# Mutating a nanobody against a Streptomyces peptidoglycan-binding protein

The target was a peptidoglycan-binding protein from an unclassified Streptomyces, possibly a single domain of it.

Target sequence: MRKPPTAGPSEQRPPEGVTAAVLRRGDSGPEVTELEARLRAVGIYPGREDGRFDRTLQYALTTYQVTRGASDEHGVYGADTRTKLEGETPQLG

The binder was a nanobody with this starting sequence: QVQLVESGGGLVQAEGSLRLSCLVSGDFLMDMDLGWYRQAPGKQREFVARIDEAYNYQYADSVRGRFTISKDNSKKTLYLQMGSLQPEDTAVYYCRLLAWPAYWGQGTQVTVSS

Structure prediction before any mutation:
């Protein structure tokens, strides 16, 4: 199985303008609470806004991604999903 | 496909006990938030109890201390143990998967006589 080559020895600098984390099952914290609130606002998440990325949130996120045609891996809150969801829920942001 | 099938309802005298069961259609769904709701004649459906993936429990105030929610993942079954039953507990009891769209069972009637 082919692996990509490791980057060379040069220093790695942080990506400019990137502040948003990719979120997935097992993550926790205020970024997860915000995801829960946004998915509730679009009517897809009926669970608690407890900041835990559990199976219930994963199911809701997958449902959102399928219905909106998001390009991220299902169950993973990546850049395309975030752009779509934040665009639908500007009041939360 | 989501399937939820309630059973265990019936007629019971006040102060009696009853255990409701809900068969859930798969292991993935057993890890989601699951709950019991009830609807008395002429009233809106109301929350009774909920259990989440981490086994955190939530109960409506009207049933706290009398009802216990639990599950058995090997049997794909959610339970509601109801004790100290009163006539006001009379309702159709529904199992629910906390997802969109809402998934409900068909309900099981519990009737508590005085």
């Amino acid at each position: 199985m082919r692996k990509p080559p490791t980057a060379g020895p040069s220093e790695q600098r942080p990506p400019e303008g990137v502040t948003a984390a990719v979120l997935r099952r097992g993550d926790s914290g205020p970024e997860v609470t915000e995801l829960e609130a946004r998915l509730r606002a679009v009517g897809i998440y009926p669970g608690r806004e407890d900041g835990r990325f559990d199976r219930t949130l994963q199911y809701a996120l997958t449902t959102y991604q399928v219905t909106r045609g998001a390009s991220d891996e299902h169950g993973v809150y990546g850049a395309d999903t975030r752009t779509k969801l934040e665009g639908e829920t500007p009041q939360l942001g | 496909q989501v399937q939820l099938v309630e059973s265990g309802g019936g007629l019971v005298q006040a102060e009696g006990s009853l255990r409701l069961s809900c068969l859930v259609s798969g292991d993935f769904l057993m890890d989601m938030d699951l709950g019991w709701y009830r609807q008395a004649p002429g009233k809106q459906r109301e929350f009774v109890a909920r259990i989440d993936e981490a086994y955190n429990y939530q109960y409506a105030d009207s049933v706290r201390g009398r009802f216990t929610i639990s599950k058995d993942n090997s049997k794909k079954t959610l339970y509601l143990q109801m004790g100290s039953l009163q006539p006001e507990d009379t309702a159709v009891y529904y199992c629910r998967l906390l997802a969109w769209p809402a998934y409900w069972g068909q309900g099981t009637q519990v009737t508590v006589s005085s």

The site on the target combined a helical stretch (Arg55, Thr56, Tyr59, Thr63) with loops carrying Arg25, Gly43, Ile44, Pro46, Gly47, Arg48, Asp50, Arg52 and Asp54. Numbering runs sequentially along each chain and follows no antibody scheme. All structures and binding effects here were computed, not measured.

At the start, the binder's CDR1 loop lay against the target's Arg55, Thr56 and Tyr59. CDR2 faced the charged loop residues, and CDR3 touched target Ile44, Tyr59 and Thr63. Every mutation was made in the binder, and each mutant was built from and compared with the baseline, the best design up to that point.

1. Phe28Asp, in CDR1, was predicted to improve binding. The phenylalanine had rested against target Arg55 and Tyr59. Aspartate gave up the tyrosine but stayed against Arg55, adding a salt bridge and a hydrogen bond from its backbone. Meanwhile, binder Asp31 switched its salt bridge from target Arg55 to Arg25. Giving each arginine an acidic partner in CDR1 probably outweighed the lost aromatic contact. This mutant became the baseline.

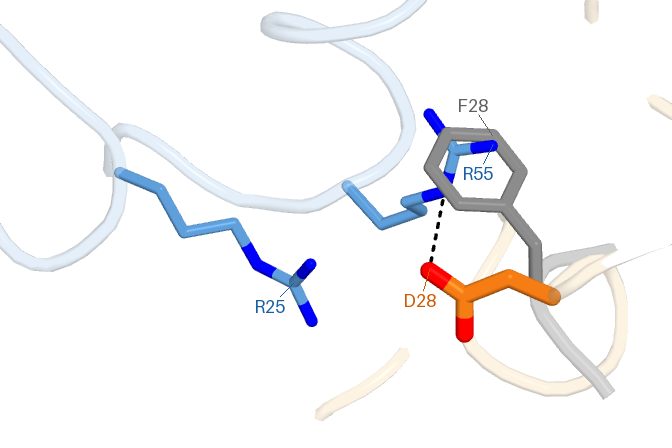
Phe28Asp near target Arg25 and Arg55, with the old binder laid onto the new pose, the old side chain in gray, the new one in orange and target residues in blue. Each close-up shows one of several predicted models, with close polar atoms joined by dashes; only those that persist from model to model count as bonds in the text.

2. Asp31His (CDR1) with Asp52Gln (CDR2) was predicted to impair binding severely. The two aspartates had formed salt bridges with target Arg25 and Arg52, respectively, and the mutant could not be placed reliably on the target. Removing two negative charges opposite arginines is a plausible cause, though their separate effects were unknown.

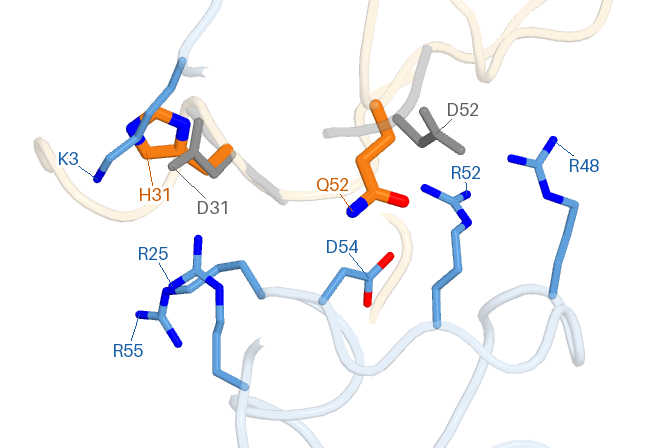
Asp31His and Asp52Gln on the baseline pose, near target Arg25, Arg48, Arg52 and Arg55.

3. Ala99Ile, in CDR3, caused a large predicted loss of binding. Isoleucine touched target Tyr59 just as alanine had, but binder Asp28 lost its hold on target Arg55, salt bridge and hydrogen bond included. The bulkier, branched side chain may have shifted the nanobody enough to pull CDR1 out of position.

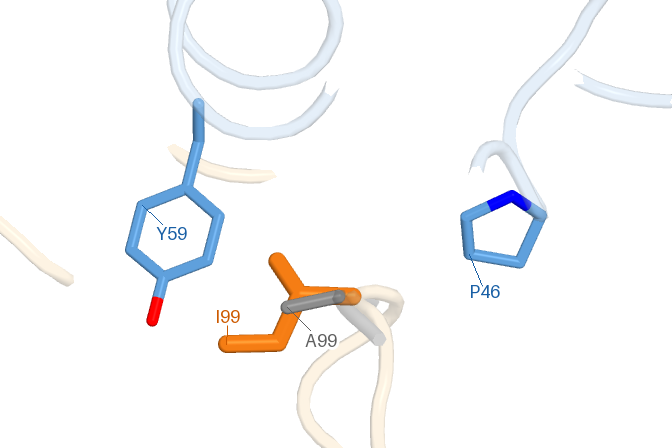
Ala99Ile beside target Pro46 and Tyr59.

4. Tyr55Arg, in CDR2, left predicted binding essentially unchanged. Neither side chain made a lasting contact with the target. Binder Arg50 no longer sat close to the like charge of target Arg48, but that brought no clear benefit, and the baseline kept its tyrosine.

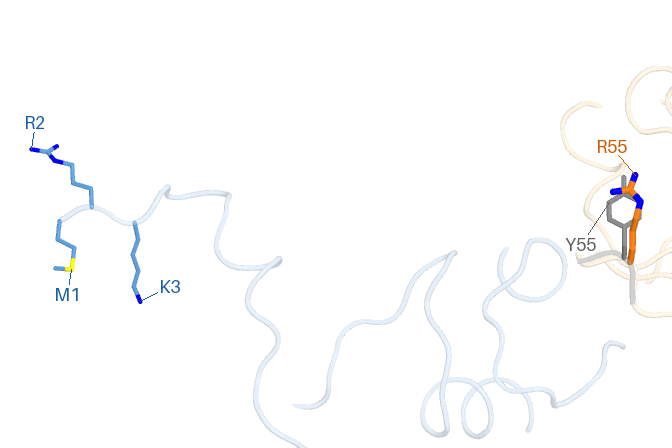
Tyr55Arg with target Met1, Arg2 and Lys3.

5. Tyr55Leu (CDR2) and Leu98Lys (CDR3) together were predicted to impair binding sharply. The tyrosine had no stable partner, while Leu98 had only grazed target Pro46 and Thr56. The mutant's pose was too uncertain to read. A lysine charge may be unwelcome beside the nonpolar proline ring, but the change at binder position 55 could also have been responsible.

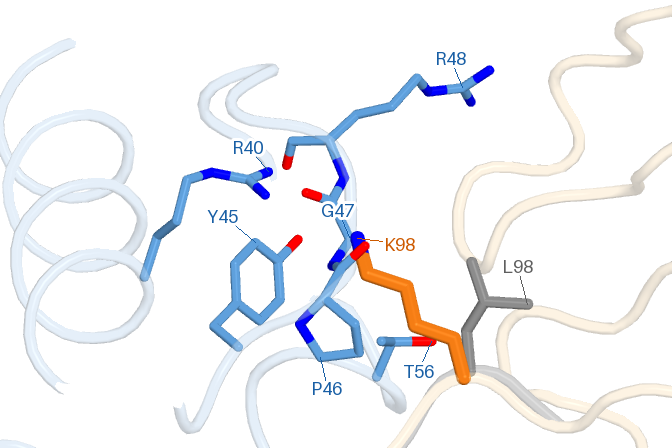
Leu98Lys on the baseline pose, near target Pro46, Arg48 and Thr56.

6. For Asp28Glu with Asp31Asn, both in CDR1, the prediction was much weaker binding. These aspartates had paired with target Arg55 and Arg25, and no dependable pose emerged without them. Glutamate keeps the charge but extends the reach, whereas asparagine keeps the size but drops the charge. Either could have upset the pairing.

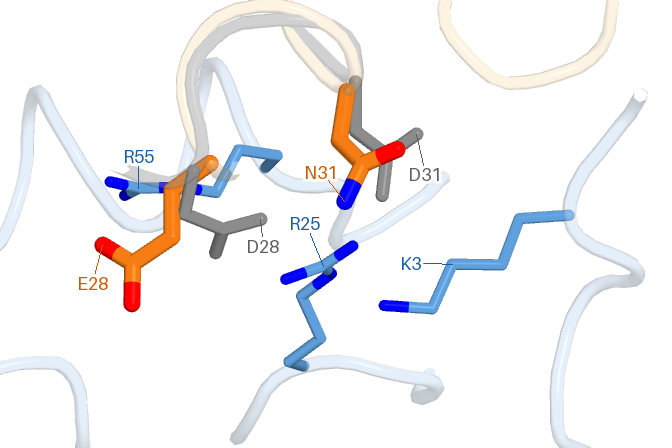
Asp28Glu and Asp31Asn on the baseline pose, near target Arg25 and Arg55.

7. Asp31Arg (CDR1) plus Ala99Leu (CDR3) was predicted to impair binding greatly. The first mutation put a positive charge where Asp31 had met target Arg25 and Arg55, and the second added bulk where alanine had touched target Tyr59. Repulsion and crowding were both plausible, but the model offered no trustworthy arrangement in which to check them.

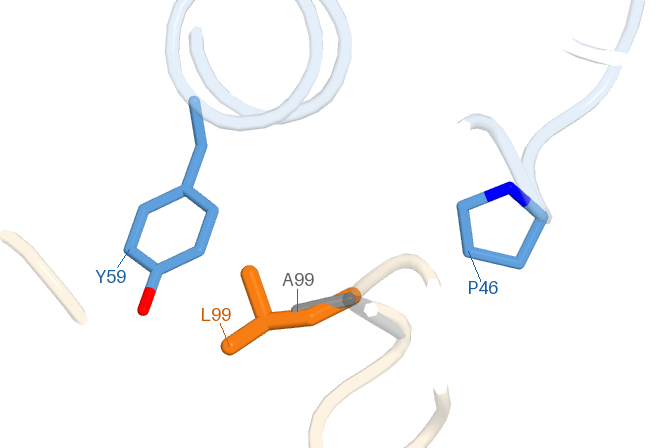
Ala99Leu on the baseline pose, beside target Pro46 and Tyr59.

8. Combining Asp31Glu (CDR1) with Leu98Val (CDR3) was predicted to impair binding. Locally, things looked intact: glutamate kept the salt bridge to target Arg25 and the contact with Arg55, and valine settled against target Pro46, which leucine had only brushed. However, binder Asp28 lost its salt bridge and packing with target Arg55. That may explain the decline, although it could not be traced to either mutation.

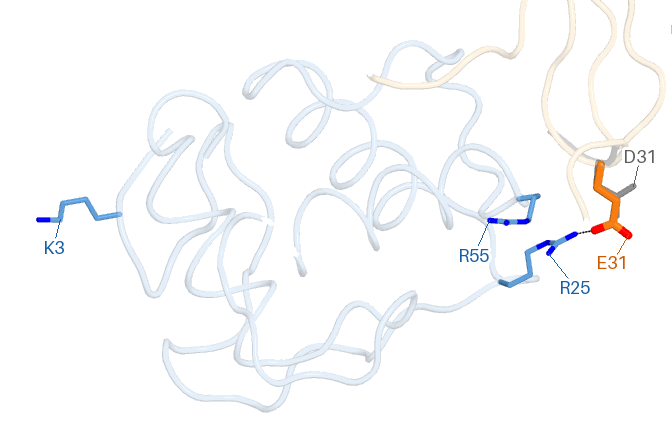
Asp31Glu near target Lys3, Arg25 and Arg55.

9. Asp31Ser, alone in CDR1, was also predicted to impair binding. Serine still lay against target Arg55, but the salt bridge to target Arg25 was gone. Because nothing else was mutated, this was more direct evidence that the negative charge at binder position 31 contributed.

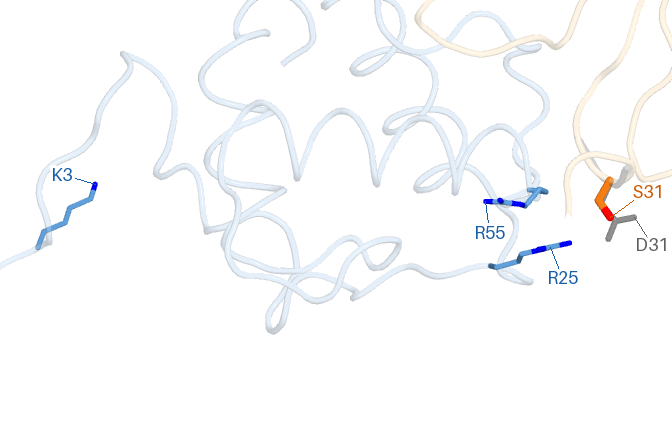
Asp31Ser near target Lys3, Arg25 and Arg55.

10. With Tyr55Gln in CDR2, predicted binding fell steeply. The model could not settle on a pose, even though the tyrosine had made no persistent contact with the target and arginine had been tolerated in its place. The contacts did not explain this result.

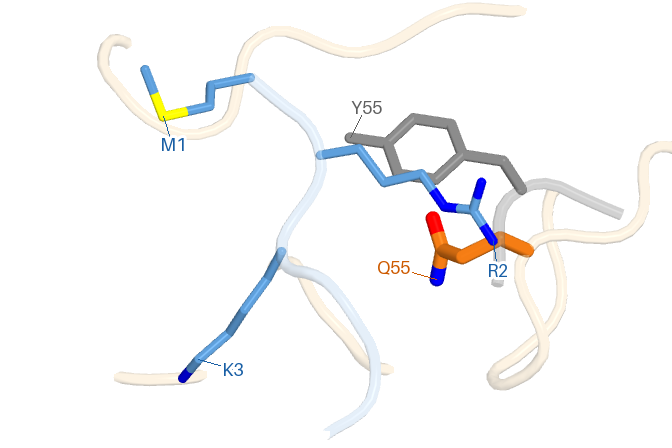
Tyr55Gln on the baseline pose, with target Met1, Arg2 and Lys3.

11. Glu53Arg, in CDR2, was predicted to impair binding badly. Glutamate had formed a salt bridge with target Arg25 and a hydrogen bond to the backbone of target Arg55, while lying against the like-charged Asp54. Arginine might have suited that aspartate, but it yielded no reliable pose. Reversing the charge next to Arg25 and losing the hydrogen-bond acceptor probably mattered more.

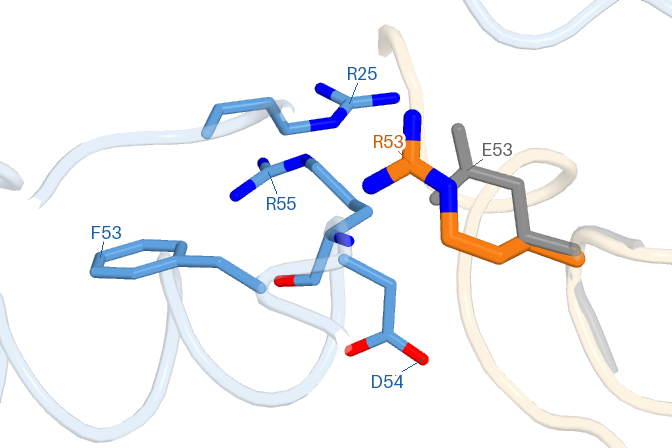
Glu53Arg on the baseline pose, near target Arg25, Asp54 and Arg55.

12. Arg50His (CDR2) with Tyr103Trp (CDR3) brought a large drop in predicted binding. Binder Arg50 had sat near the like charge of target Arg48, and Tyr103 had only skimmed target Tyr59. Easing that repulsion and enlarging a peripheral ring might sound harmless, yet the mutant had no well-defined placement. The old contacts offered no clear reason.

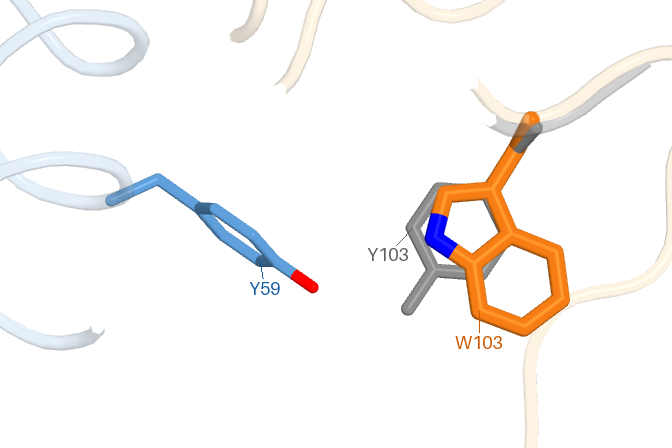
Tyr103Trp on the baseline pose, beside target Tyr59.

13. Asp52Thr (CDR2) and Leu98Tyr (CDR3) were together predicted to impair binding heavily. Threonine removed a like-charge pairing with target Asp50, but also the charge that had bridged to target Arg52. Tyrosine put a large ring where leucine had lightly touched target Pro46 and Thr56. With the pose unresolved, lost attraction and crowding both remained possible.

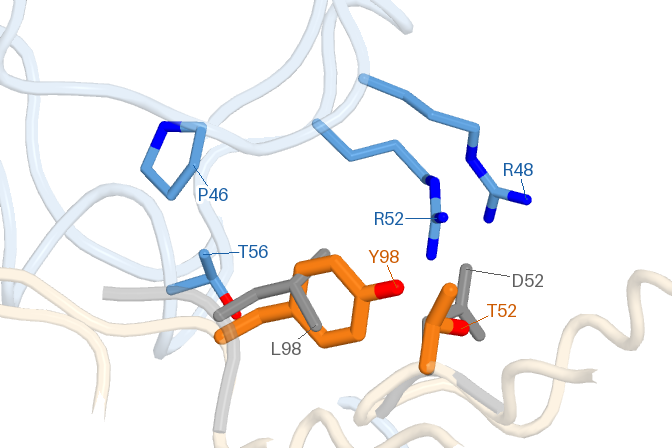
Asp52Thr and Leu98Tyr on the baseline pose, near target Pro46, Arg48, Arg52 and Thr56.

14. Met32Asn, in CDR1, made predicted binding much worse. Methionine had nestled against target Arg55, Thr56 and Tyr59, and the mutant found no convincing pose. A flexible, nonpolar chain can mould itself to such a helix surface, which the shorter, polar asparagine probably could not cover.

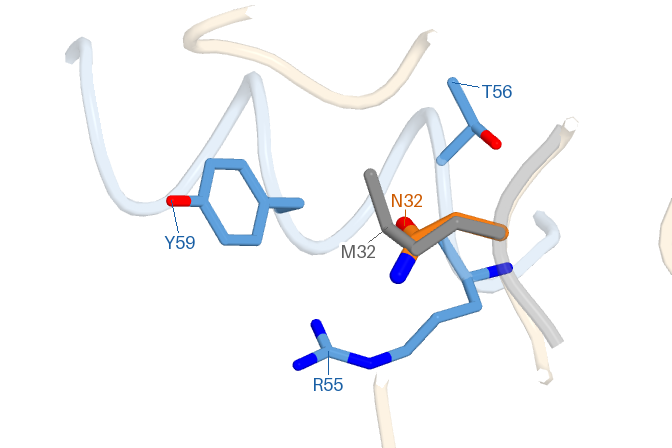
Met32Asn on the baseline pose, against target Arg55, Thr56 and Tyr59.

15. Asn56Ser, in CDR2, had no appreciable effect on predicted binding. Asparagine had been in marginal contact with target Arg48 and Arg52, and serine formed a hydrogen bond to Arg48. Such a bond may do little more than replace one to water. The mutation was not carried forward.

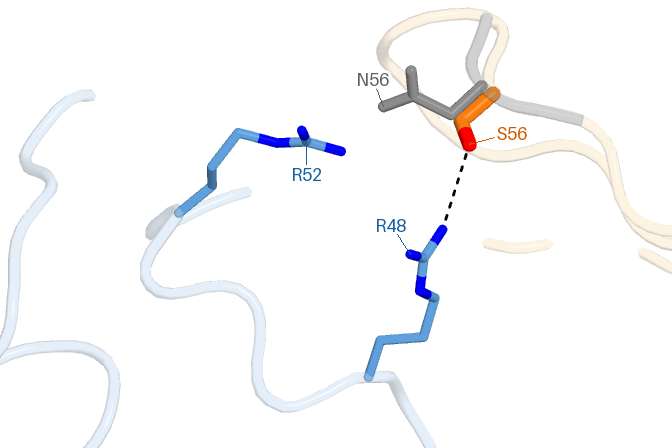
Asn56Ser near target Arg48 and Arg52.

16. Asp28Tyr (CDR1) with Trp100Ile (CDR3) was predicted to impair binding drastically. Tyrosine removed the charge paired with target Arg55, while isoleucine replaced the broad ring that had covered target Ile44 and Thr63. No credible pose remained. Both a charged and a nonpolar anchor were changed at once, so their individual worth stayed unclear.

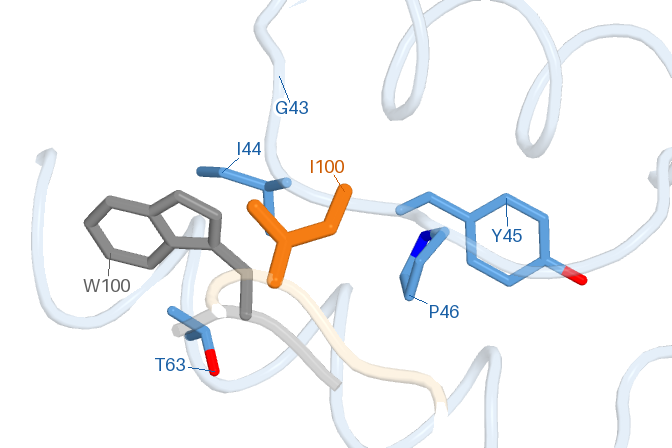
Trp100Ile on the baseline pose, near target Ile44, Pro46 and Thr63.

17. Swapping the neighbouring CDR2 acids, Asp52Glu and Glu53Asp, lowered predicted binding by a wide margin. The original pair had bridged to target Arg52 and Arg25, with Glu53 also reaching the backbone of target Arg55. The swap preserved net charge but left the pose uncertain, suggesting that side-chain length mattered at one or both positions.

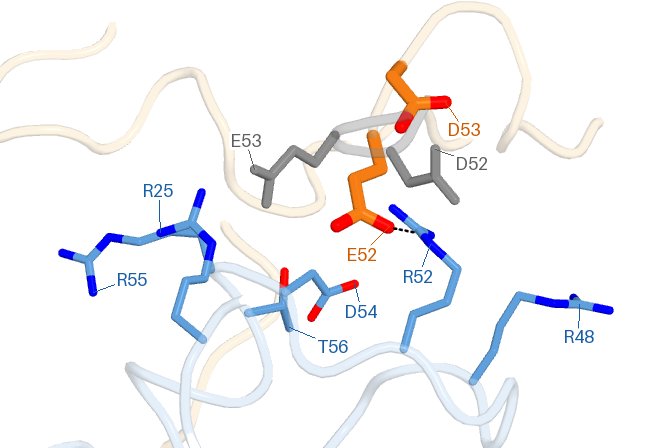
Asp52Glu and Glu53Asp near target Arg25, Arg48, Arg52, Asp54 and Arg55.

18. Asp33Gly, in CDR1, was predicted to impair binding severely. Aspartate had pressed against target Thr56, hydrogen-bonding through both side chain and backbone, despite the nearby negative charge of target Asp54. The glycine mutant could not be positioned with any certainty. Losing the side chain, and perhaps loosening the loop, evidently cost more than relief from repulsion could repay.

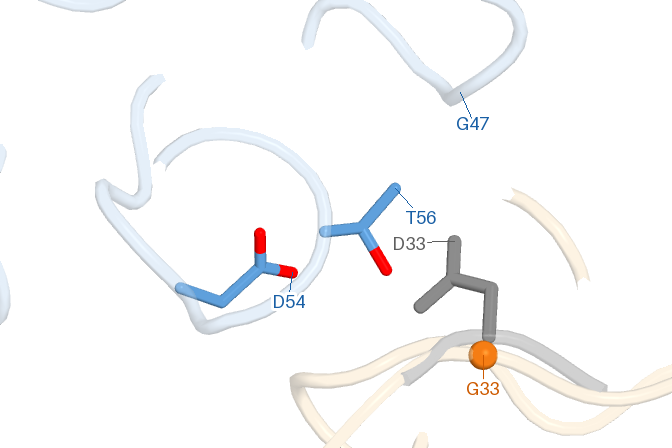
Asp33Gly on the baseline pose, near target Gly47, Asp54 and Thr56.

19. Gln58Glu (just after the CDR2 hairpin) with Leu98Ile (CDR3) was predicted to improve binding. Glutamine had scarcely reached target Arg48, whereas the similarly sized but charged glutamate formed a salt bridge with it. Isoleucine turned leucine's glancing contact with target Pro46 into proper packing. Both changes looked helpful, but neither was tried alone, and valine had also packed on Pro46 in a mutant predicted to bind less well. Both mutations entered the baseline.

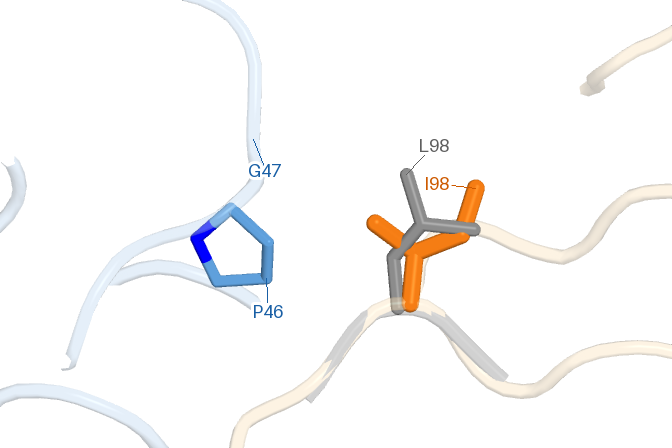
Leu98Ile beside target Pro46 and Gly47.

The best design overall carried Phe28Asp, Gln58Glu and Leu98Ile. It was predicted to bind far better than the starting nanobody, with moderate confidence in the modelled interface.

Final sequence: QVQLVESGGGLVQAEGSLRLSCLVSGDDLMDMDLGWYRQAPGKQREFVARIDEAYNYEYADSVRGRFTISKDNSKKTLYLQMGSLQPEDTAVYYCRLIAWPAYWGQGTQVTVSS

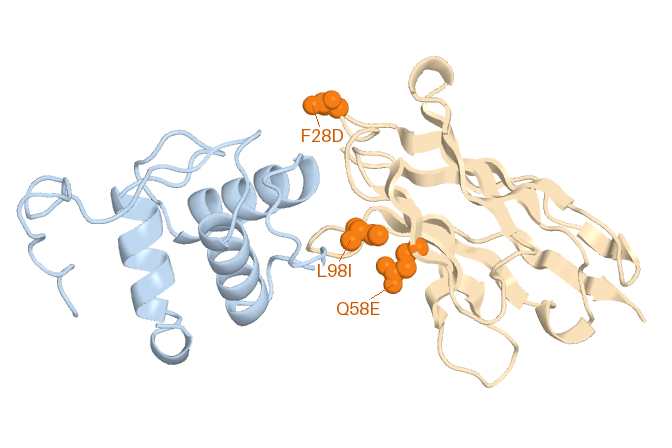
The final complex, with the target in pale blue, the binder in pale orange and the side chains that differ from the start as orange spheres.

For this target, the predictions favored acidic side chains placed to meet its arginines. In the final model, binder Asp28 paired with target Arg55, Asp31 and Glu53 with target Arg25, Asp52 with target Arg48 and Arg52, and Glu58 with target Arg48. Single mutations supported the acids at binder positions 28, 31 and 53, while the evidence for 52 and 58 came from double mutants. Binder Asp33 supplied hydrogen bonds to target Thr56.

Alongside these, the predictions favored closely fitted nonpolar residues on the binder: a flexible Met32 against the target helix and a small Ala99 against target Tyr59. Binder Ile98 on target Pro46 and the broad Trp100 over target Ile44 and Thr63 completed the surface, though neither position was tested in isolation.

The changes to avoid, going by the predictions, were neutralizing or reversing the binder's interface acids, adding bulk at position 99, and shortening Met32 to a polar residue or Asp33 to glycine. Even mutants that exchanged aspartate and glutamate fared poorly, and binder Tyr55 was risky to replace despite having no stable partner on the target.